# Design notes: a nanobody against the sulfurtransferase TusE

The target is the sulfurtransferase TusE, from bacteria: MAQLKVGDFSLDLDEDGFIQQPEKWDKNVALALAETEGVNELSEKHWKLVNYLREYYQKFGVAPMIRKVCKDTNMKLNEIYELFPSGPAKGACKVAGLPKPTGCV

The starting nanobody: EVQLVESGGGVVQPGGSLRLSCAASGSIGRIDVMAWYRQAPGKQRELVALIDDDDDILSADSVKGRFTISRVNAKDTVYLQMNSLRPEDTALYYCYMYYEYGGFAYAYWGQGTLVTVSS

Structures and binding outcomes alike are computed predictions, not measurements.

1. The first design put two swaps into its parent, the starting nanobody: D32Y in the first CDR loop and L50G in the second. It is predicted to bind far more weakly, so the parent was kept. In the parent, D32 formed a salt bridge with the target's R67, and L50 packed against the target's N78 and Y81. The modelling gave no trustworthy placement for the new pair, so their contacts are unknown. Tyrosine carries no negative charge to pair with R67, and glycine has no side chain to cover Y81; either loss may have contributed, but the two were not separated.

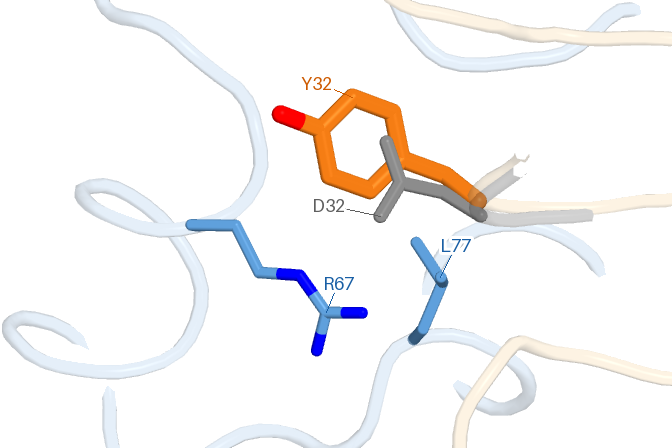
D32Y laid onto the parent's pose, with the old side chain gray, the new one orange and the target's R67 and L77 blue. The close-ups each come from a single predicted structure, whose polar contacts are dashed; the text follows the consensus of the predictions, so the two can differ.

2. The next design combined V33S, in the first CDR loop, with A107N, near the end of the third. Predicted binding is greatly reduced, and the parent stayed in place. V33 had packed on the target's L77 and Y81, while A107 made only slight contact with C104 and V105. No reliable pose came back for the variant. Serine is more polar than valine and probably suits the nonpolar side chain of L77 less well, but asparagine at 107 changed at the same time, so the blame cannot be assigned.

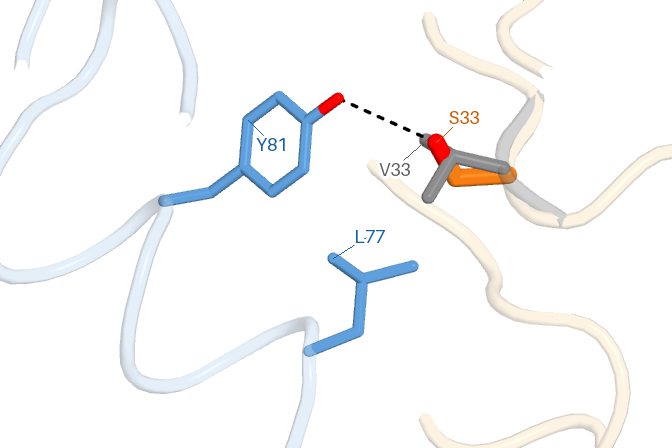
V33S beside the target's L77 and Y81.

3. Three swaps went into the same parent here: R30K and D32N in the first CDR loop, and Y106W in the third. Together they are predicted to be neutral, and the parent was retained. R30 had sat close to the target's R67, a pairing of like charges, and K30 had no lasting contact. D32 gave up its salt bridge with R67, leaving N32 with light touches on R67 and L77. W106 grazed G103, C104 and V105, where Y106 had grazed G103 alone. The framework residue Q44 also lost its hydrogen bond to the backbone of T36. The salt bridge at D32 was evidently not essential in this company, though small gains and losses may have cancelled.

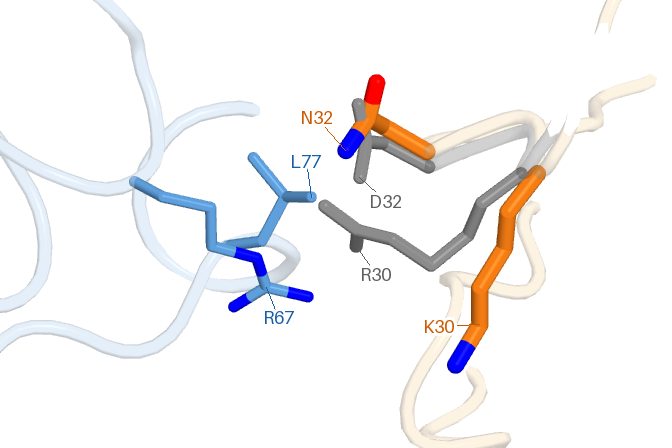
D32N and R30K near the target's R67 and L77.

4. This design carried Y96W and A107Q, both in the third CDR loop. It comes out far behind in the prediction, and the parent was not replaced. Y96 had both packed on the target's Y81 and hydrogen-bonded to it; A107 had made only marginal contact with C104 and V105. The variant's pose could not be trusted. Tryptophan is aromatic too, but it is larger than tyrosine and lacks the hydroxyl, so it may not replace both roles of Y96. Glutamine, larger and more polar than alanine, could equally have contributed.

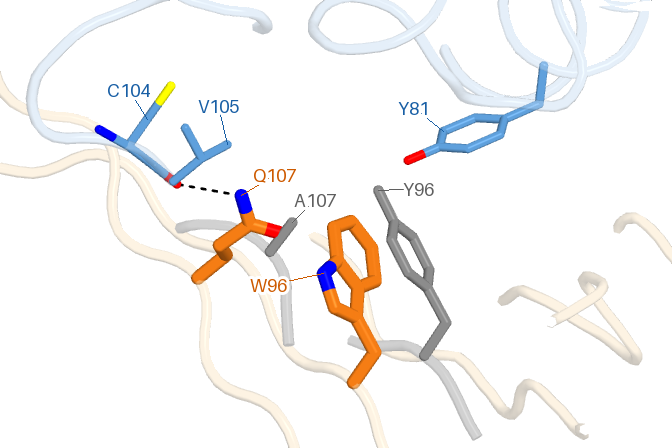
A107Q and Y96W, with the target's Y81, C104 and V105.

5. A single swap in the third CDR loop, Y106F, was made in the parent. Predicted binding is unchanged, and the parent was kept. Y106 had lightly touched the target's G103, and F106 held no steady contact. Elsewhere, the binder's D54 gained a salt bridge with K76, without any predicted benefit overall. Phenylalanine differs from tyrosine only by the missing hydroxyl, and with so little contact at this position to begin with, a neutral result is unsurprising.

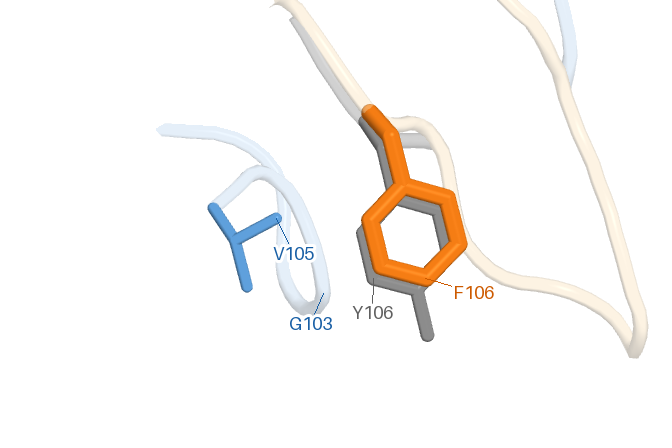
Y106F near the target's G103 and V105.

6. Here the only swap was V33A, in the first CDR loop. It is predicted to be neutral, and the parent carried on unaltered. V33 had packed on both L77 and Y81 of the target; A33 kept Y81 but no longer reached L77. Alanine is smaller than valine yet still nonpolar, which probably explains why trimming the side chain cost so little.

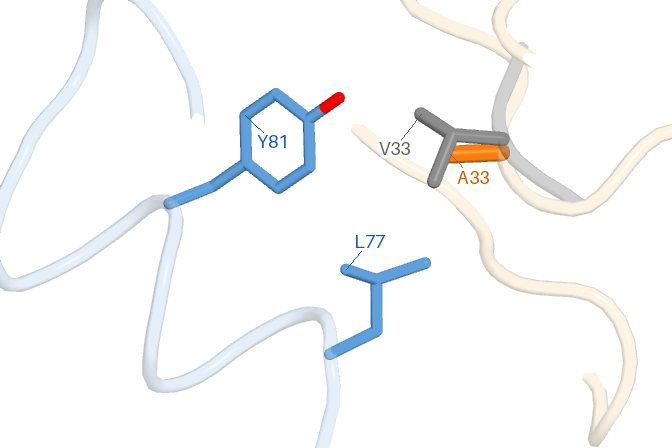
V33A against the target's L77 and Y81.

7. One swap, D52T, was made in the second CDR loop. This design is predicted to bind more tightly and became the new parent. D52 had packed on the target's L77. T52 packed on L77 and also on N78, and the nearby D56 of the binder now packed on N78 as well. Threonine is uncharged and carries a methyl group, so it is probably a more comfortable neighbor than aspartate for a leucine.

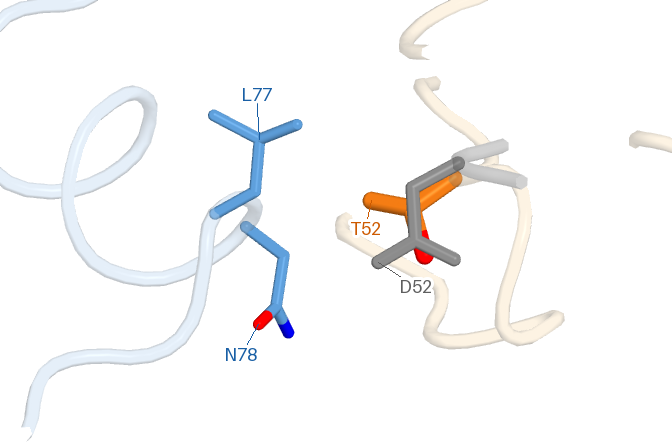
D52T beside the target's L77 and N78.

8. Built on the D52T parent, this design added D32S in the first CDR loop and D56L in the second. It is expected to bind more weakly, and the parent was left as it was. S32 lost the salt bridge with the target's R67 and only brushed L77. D56 had paired with K76 through a salt bridge while packing on N78; L56 still packed on both residues, but without the charge pairing. Q44 also let go of the backbone of T36. Losing two negative charges opposite two positive target residues is a plausible reason for the decline, though the share of each swap is unknown.

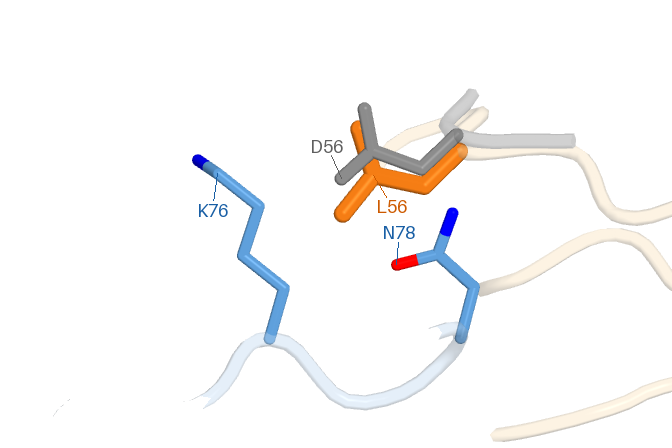
D56L beside the target's K76 and N78.

9. Two swaps were added to the D52T parent: V33A in the first CDR loop and F104R in the third. The design comes out ahead in the prediction and became the new parent. A33 again packed on the target's Y81 and not on L77, while R104 packed on T102 and G103 just as F104 had. The hydrogen bond from Q44 to the backbone of T36 disappeared, evidently without preventing the gain. V33A alone had been neutral in the starting nanobody, which points toward F104R, but the background had changed since. The listed contacts do not explain the improvement.

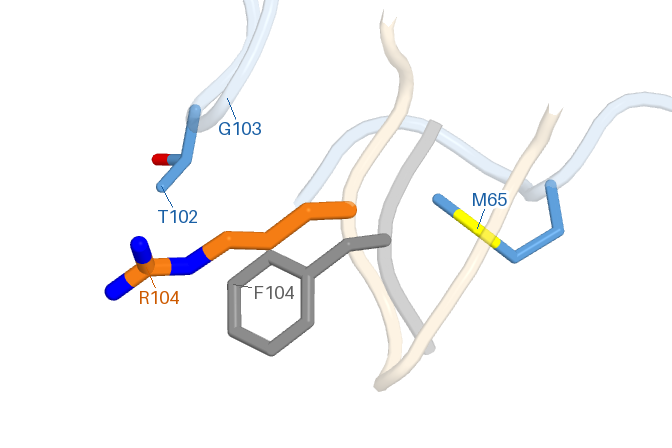
F104R near the target's M65, T102 and G103.

10. Three swaps in the third CDR loop were made in this newest parent: Y96V, Y98W and R104N. Together they are predicted to be strongly deleterious, and the parent was kept. Y96 had packed on and hydrogen-bonded to the target's Y81, Y98 had packed on I66 and P88, and R104 had packed on T102 and G103. No dependable pose emerged for the variant. Valine has neither the ring nor the hydroxyl of tyrosine, so the partnership with Y81 was probably lost, but three simultaneous swaps leave the individual effects unresolved.

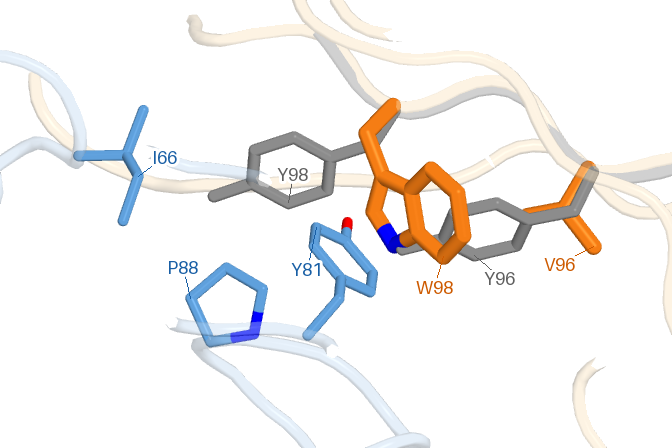
Y98W and Y96V laid onto the parent's pose, with the target's I66, Y81 and P88.

11. The next design paired D56N in the second CDR loop with Y96V in the third. It is predicted to bind much more weakly, and the parent remained. D56 had formed a salt bridge with the target's K76 and packed on N78; Y96 had packed on and hydrogen-bonded to Y81. Again the modelled placement was too uncertain to read new contacts from. Asparagine is similar in size to aspartate but uncharged, so it cannot keep the salt bridge, and valine cannot make the side-chain hydrogen bond. Which loss mattered more is not known.

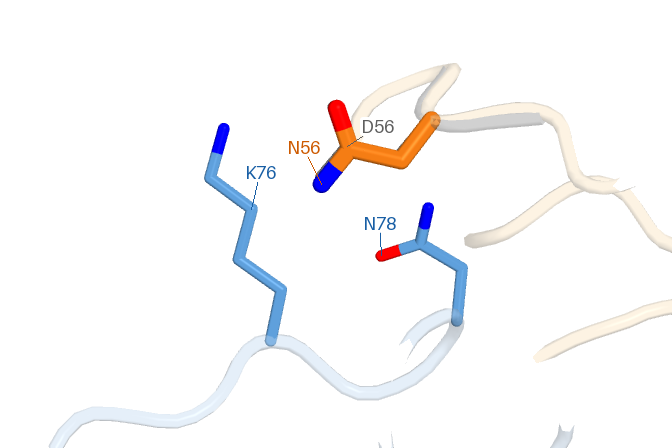
D56N laid onto the parent's pose, near the target's K76 and N78.

12. Both swaps in this design fell in the first CDR loop: R30K and A33L. Predicted binding is reduced, and the parent was not replaced. K30 had no steady contact with the target. L33 packed on both L77 and Y81, where A33 had packed on Y81 alone. Elsewhere, the backbone hydrogen bond from I57 to N78 was lost, as was the packing of R104 on T102 and G103. Leucine is bulkier than alanine, and accommodating it may have cost those contacts, but R30K was present too.

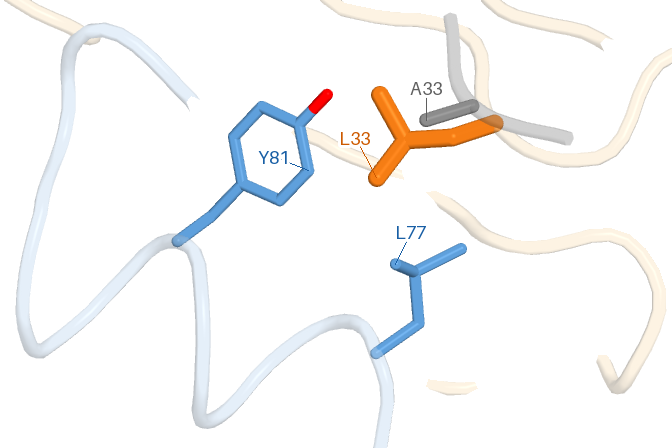
A33L against the target's L77 and Y81.

13. A lone swap, L58Y, was made in the second CDR loop. It is predicted to be neutral, and the parent was retained. L58 had packed on the target's Y81 and E82; Y58 packed on E82 only, while the binder's framework residue L47 took up packing on Y81. That replacement contact may have balanced the loss at position 58.

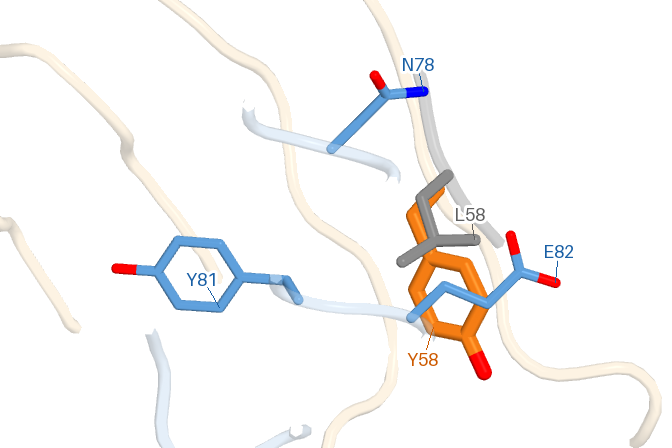
L58Y near the target's N78, Y81 and E82.

14. Three swaps entered the parent together: D53I in the second CDR loop, with A105V and Y106F in the third. They are predicted to be beneficial as a set, and the design became the new parent. I53 merely brushed the target's R67, where D53 had formed a salt bridge. V105 packed on P101 and made backbone-to-backbone hydrogen bonds with T102 and C104; A105 had made one with C104 alone. F106 had no steady contact, in keeping with its neutral result as a single swap. Valine offers more nonpolar surface than alanine, which may favor the packing on P101, but its effect was not isolated from that of D53I.

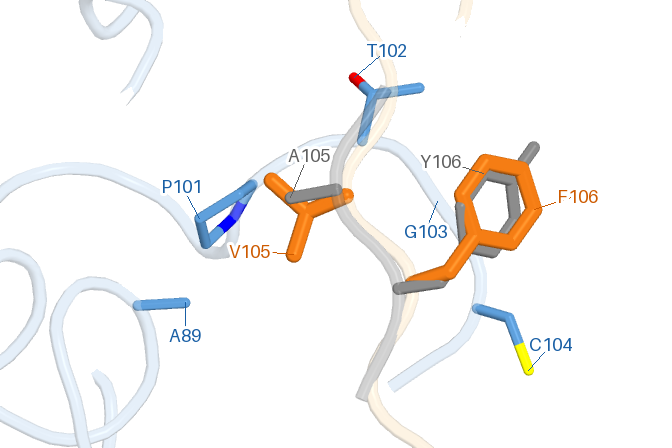
A105V and Y106F beside the target's A89, P101, T102, G103 and C104.

15. Made from that new parent, this design carried L50M in the second CDR loop and Y96S in the third. It falls far behind in the prediction, so the parent stood. L50 had packed on the target's N78 and Y81, and Y96 had packed on and hydrogen-bonded to Y81. The variant yielded no pose worth interpreting. Serine has a hydroxyl but no ring to cover Y81, which may have hurt; whether methionine, still nonpolar, did any harm cannot be told from this pair.

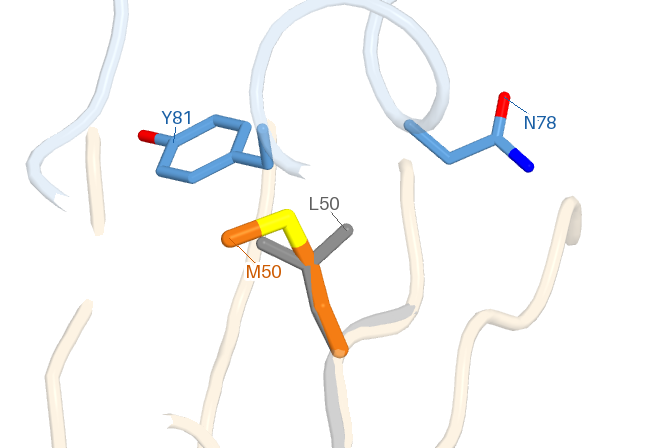
L50M laid onto the parent's pose, beside the target's N78 and Y81.

16. L58Y was made again as a single swap, this time in the current parent. Predicted binding is greatly reduced, and the parent was kept. Y58 packed on the target's N78, Y81 and E82, one residue more than L58 had. L47 packed on Y81, Y98 on I66, and K64 formed a salt bridge with E82. Yet the whole pose shifted: A33 lost Y81, L50 lost N78, and Y37 lost its hydrogen bond to the backbone of P85. Tyrosine's larger size may have forced the shift. Why the earlier background tolerated it is not clear from the contacts.

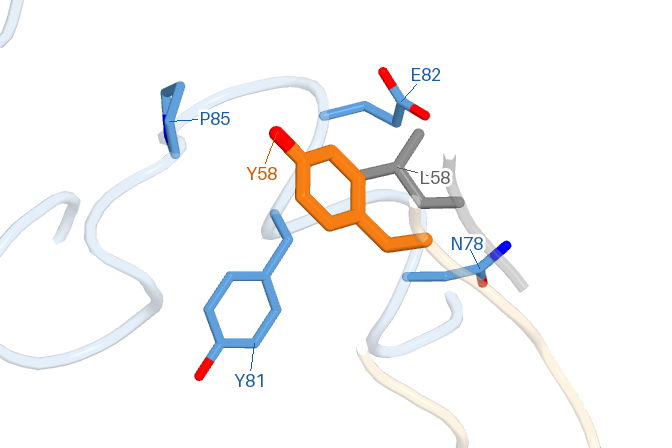
L58Y with the target's N78, Y81, E82 and P85.

17. This design joined L58Y to D32I, in the first CDR loop. It is expected to bind far more weakly, and the parent did not change. D32 now made only slight contact with the target's I66 and L77, with no salt bridge to R67, while L58 packed on Y81 and E82. The new arrangement could not be modelled with confidence. L58Y alone had already caused a large predicted loss in this parent, which could account for the result, so little can be learned about D32I.

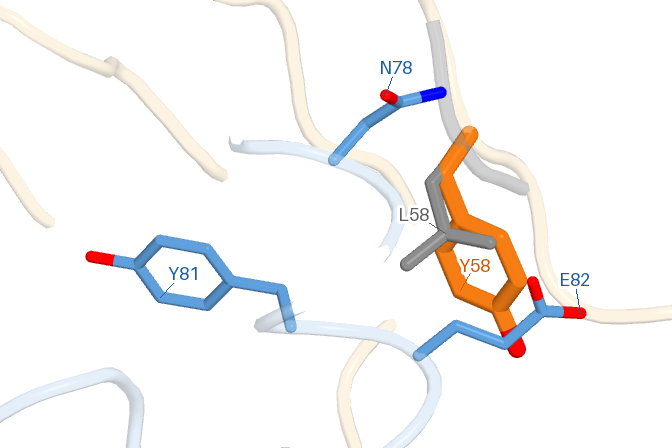
L58Y laid onto the parent's pose, near the target's N78, Y81 and E82.

18. Three swaps were combined here: L50I in the second CDR loop, with Y96D and F106L in the third. The set is predicted to be severely deleterious, and the parent held its place. L50 had packed on the target's N78 and Y81, Y96 had packed on and hydrogen-bonded to Y81, and F106 had no steady contact to lose. The variant's pose was unreliable. Aspartate puts a negative charge where an aromatic ring had covered Y81, a likely source of trouble, though L50I and F106L may have added to it.

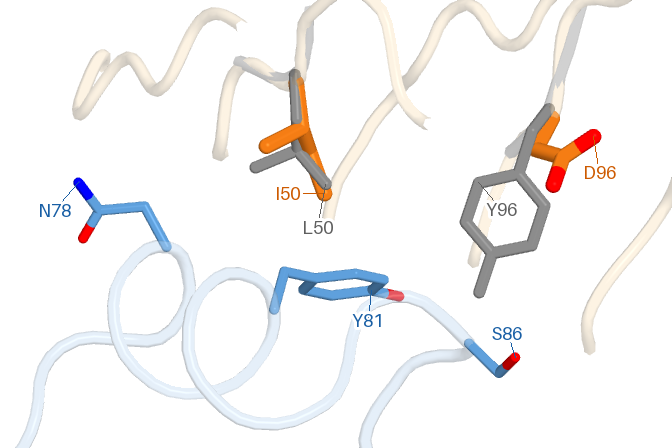
L50I and Y96D laid onto the parent's pose, with the target's N78, Y81 and S86.

19. The last design made one swap in the first CDR loop, R30H. Predicted binding is unchanged, and the parent was kept. R30 had again sat close to the target's R67, like charge near like, and H30 had no steady contact. Histidine is usually less positively charged than arginine, so some repulsion may have been relieved, but the prediction shows no benefit from it.

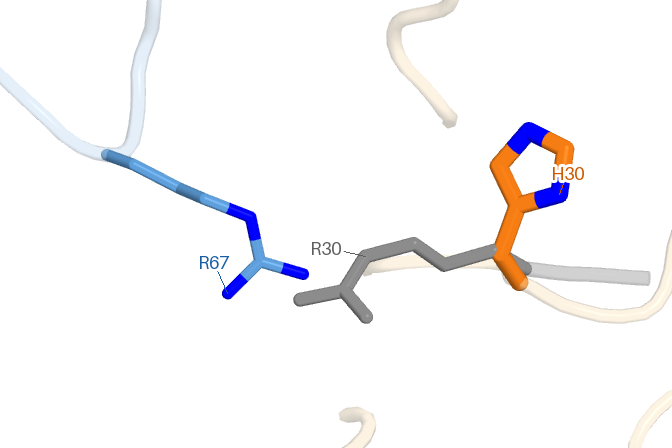
R30H near the target's R67.

The overall best is therefore the design from paragraph 14, which carries V33A, D52T, D53I, F104R, A105V and Y106F and is predicted to bind far more tightly than the starting nanobody: EVQLVESGGGVVQPGGSLRLSCAASGSIGRIDAMAWYRQAPGKQRELVALITIDDDILSADSVKGRFTISRVNAKDTVYLQMNSLRPEDTALYYCYMYYEYGGRVFAYWGQGTLVTVSS

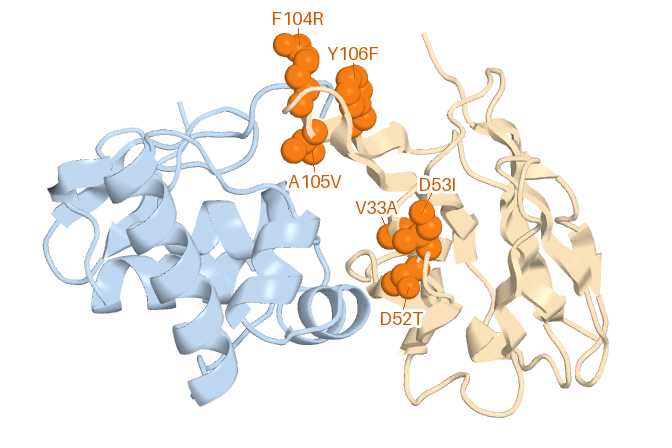
The whole final complex, with the target pale blue, the binder pale orange and the side chains that differ from the start shown as orange spheres.

What this target wants, according to the predictions, is a mostly nonpolar and aromatic cover over L77, N78 and Y81, with charge placed selectively. At binder position 96, tyrosine is favored for its packing and hydrogen bond to Y81. Tryptophan, valine, serine and aspartate all appeared in designs with large predicted losses, though always alongside other swaps. Leucine suits position 50, but its replacements were never tested alone. Leucine is also the safer choice at 58, since tyrosine was neutral in one background and strongly unfavorable in the final one.

Position 33 favors a small nonpolar residue. Alanine matched valine when tested alone, while designs with serine or leucine there fared worse in company. Threonine at 52 has the clearest support, as a single swap with a predicted gain. An acid at 56 is worth keeping opposite K76, although both of its replacements came with other changes.

Near the target's P101 to C104, arginine at 104 and valine at 105 belong to the favored design, with their separate contributions unproven. Position 106 tolerates phenylalanine, and position 30 tolerates histidine. Salt bridges to R67 look dispensable: the final design has none from D32 or I53. The predictions advise against giving up the ring at 96, adding bulk at 58, or judging a swap by its contact count alone, because a shifted pose can cost more than a new contact brings.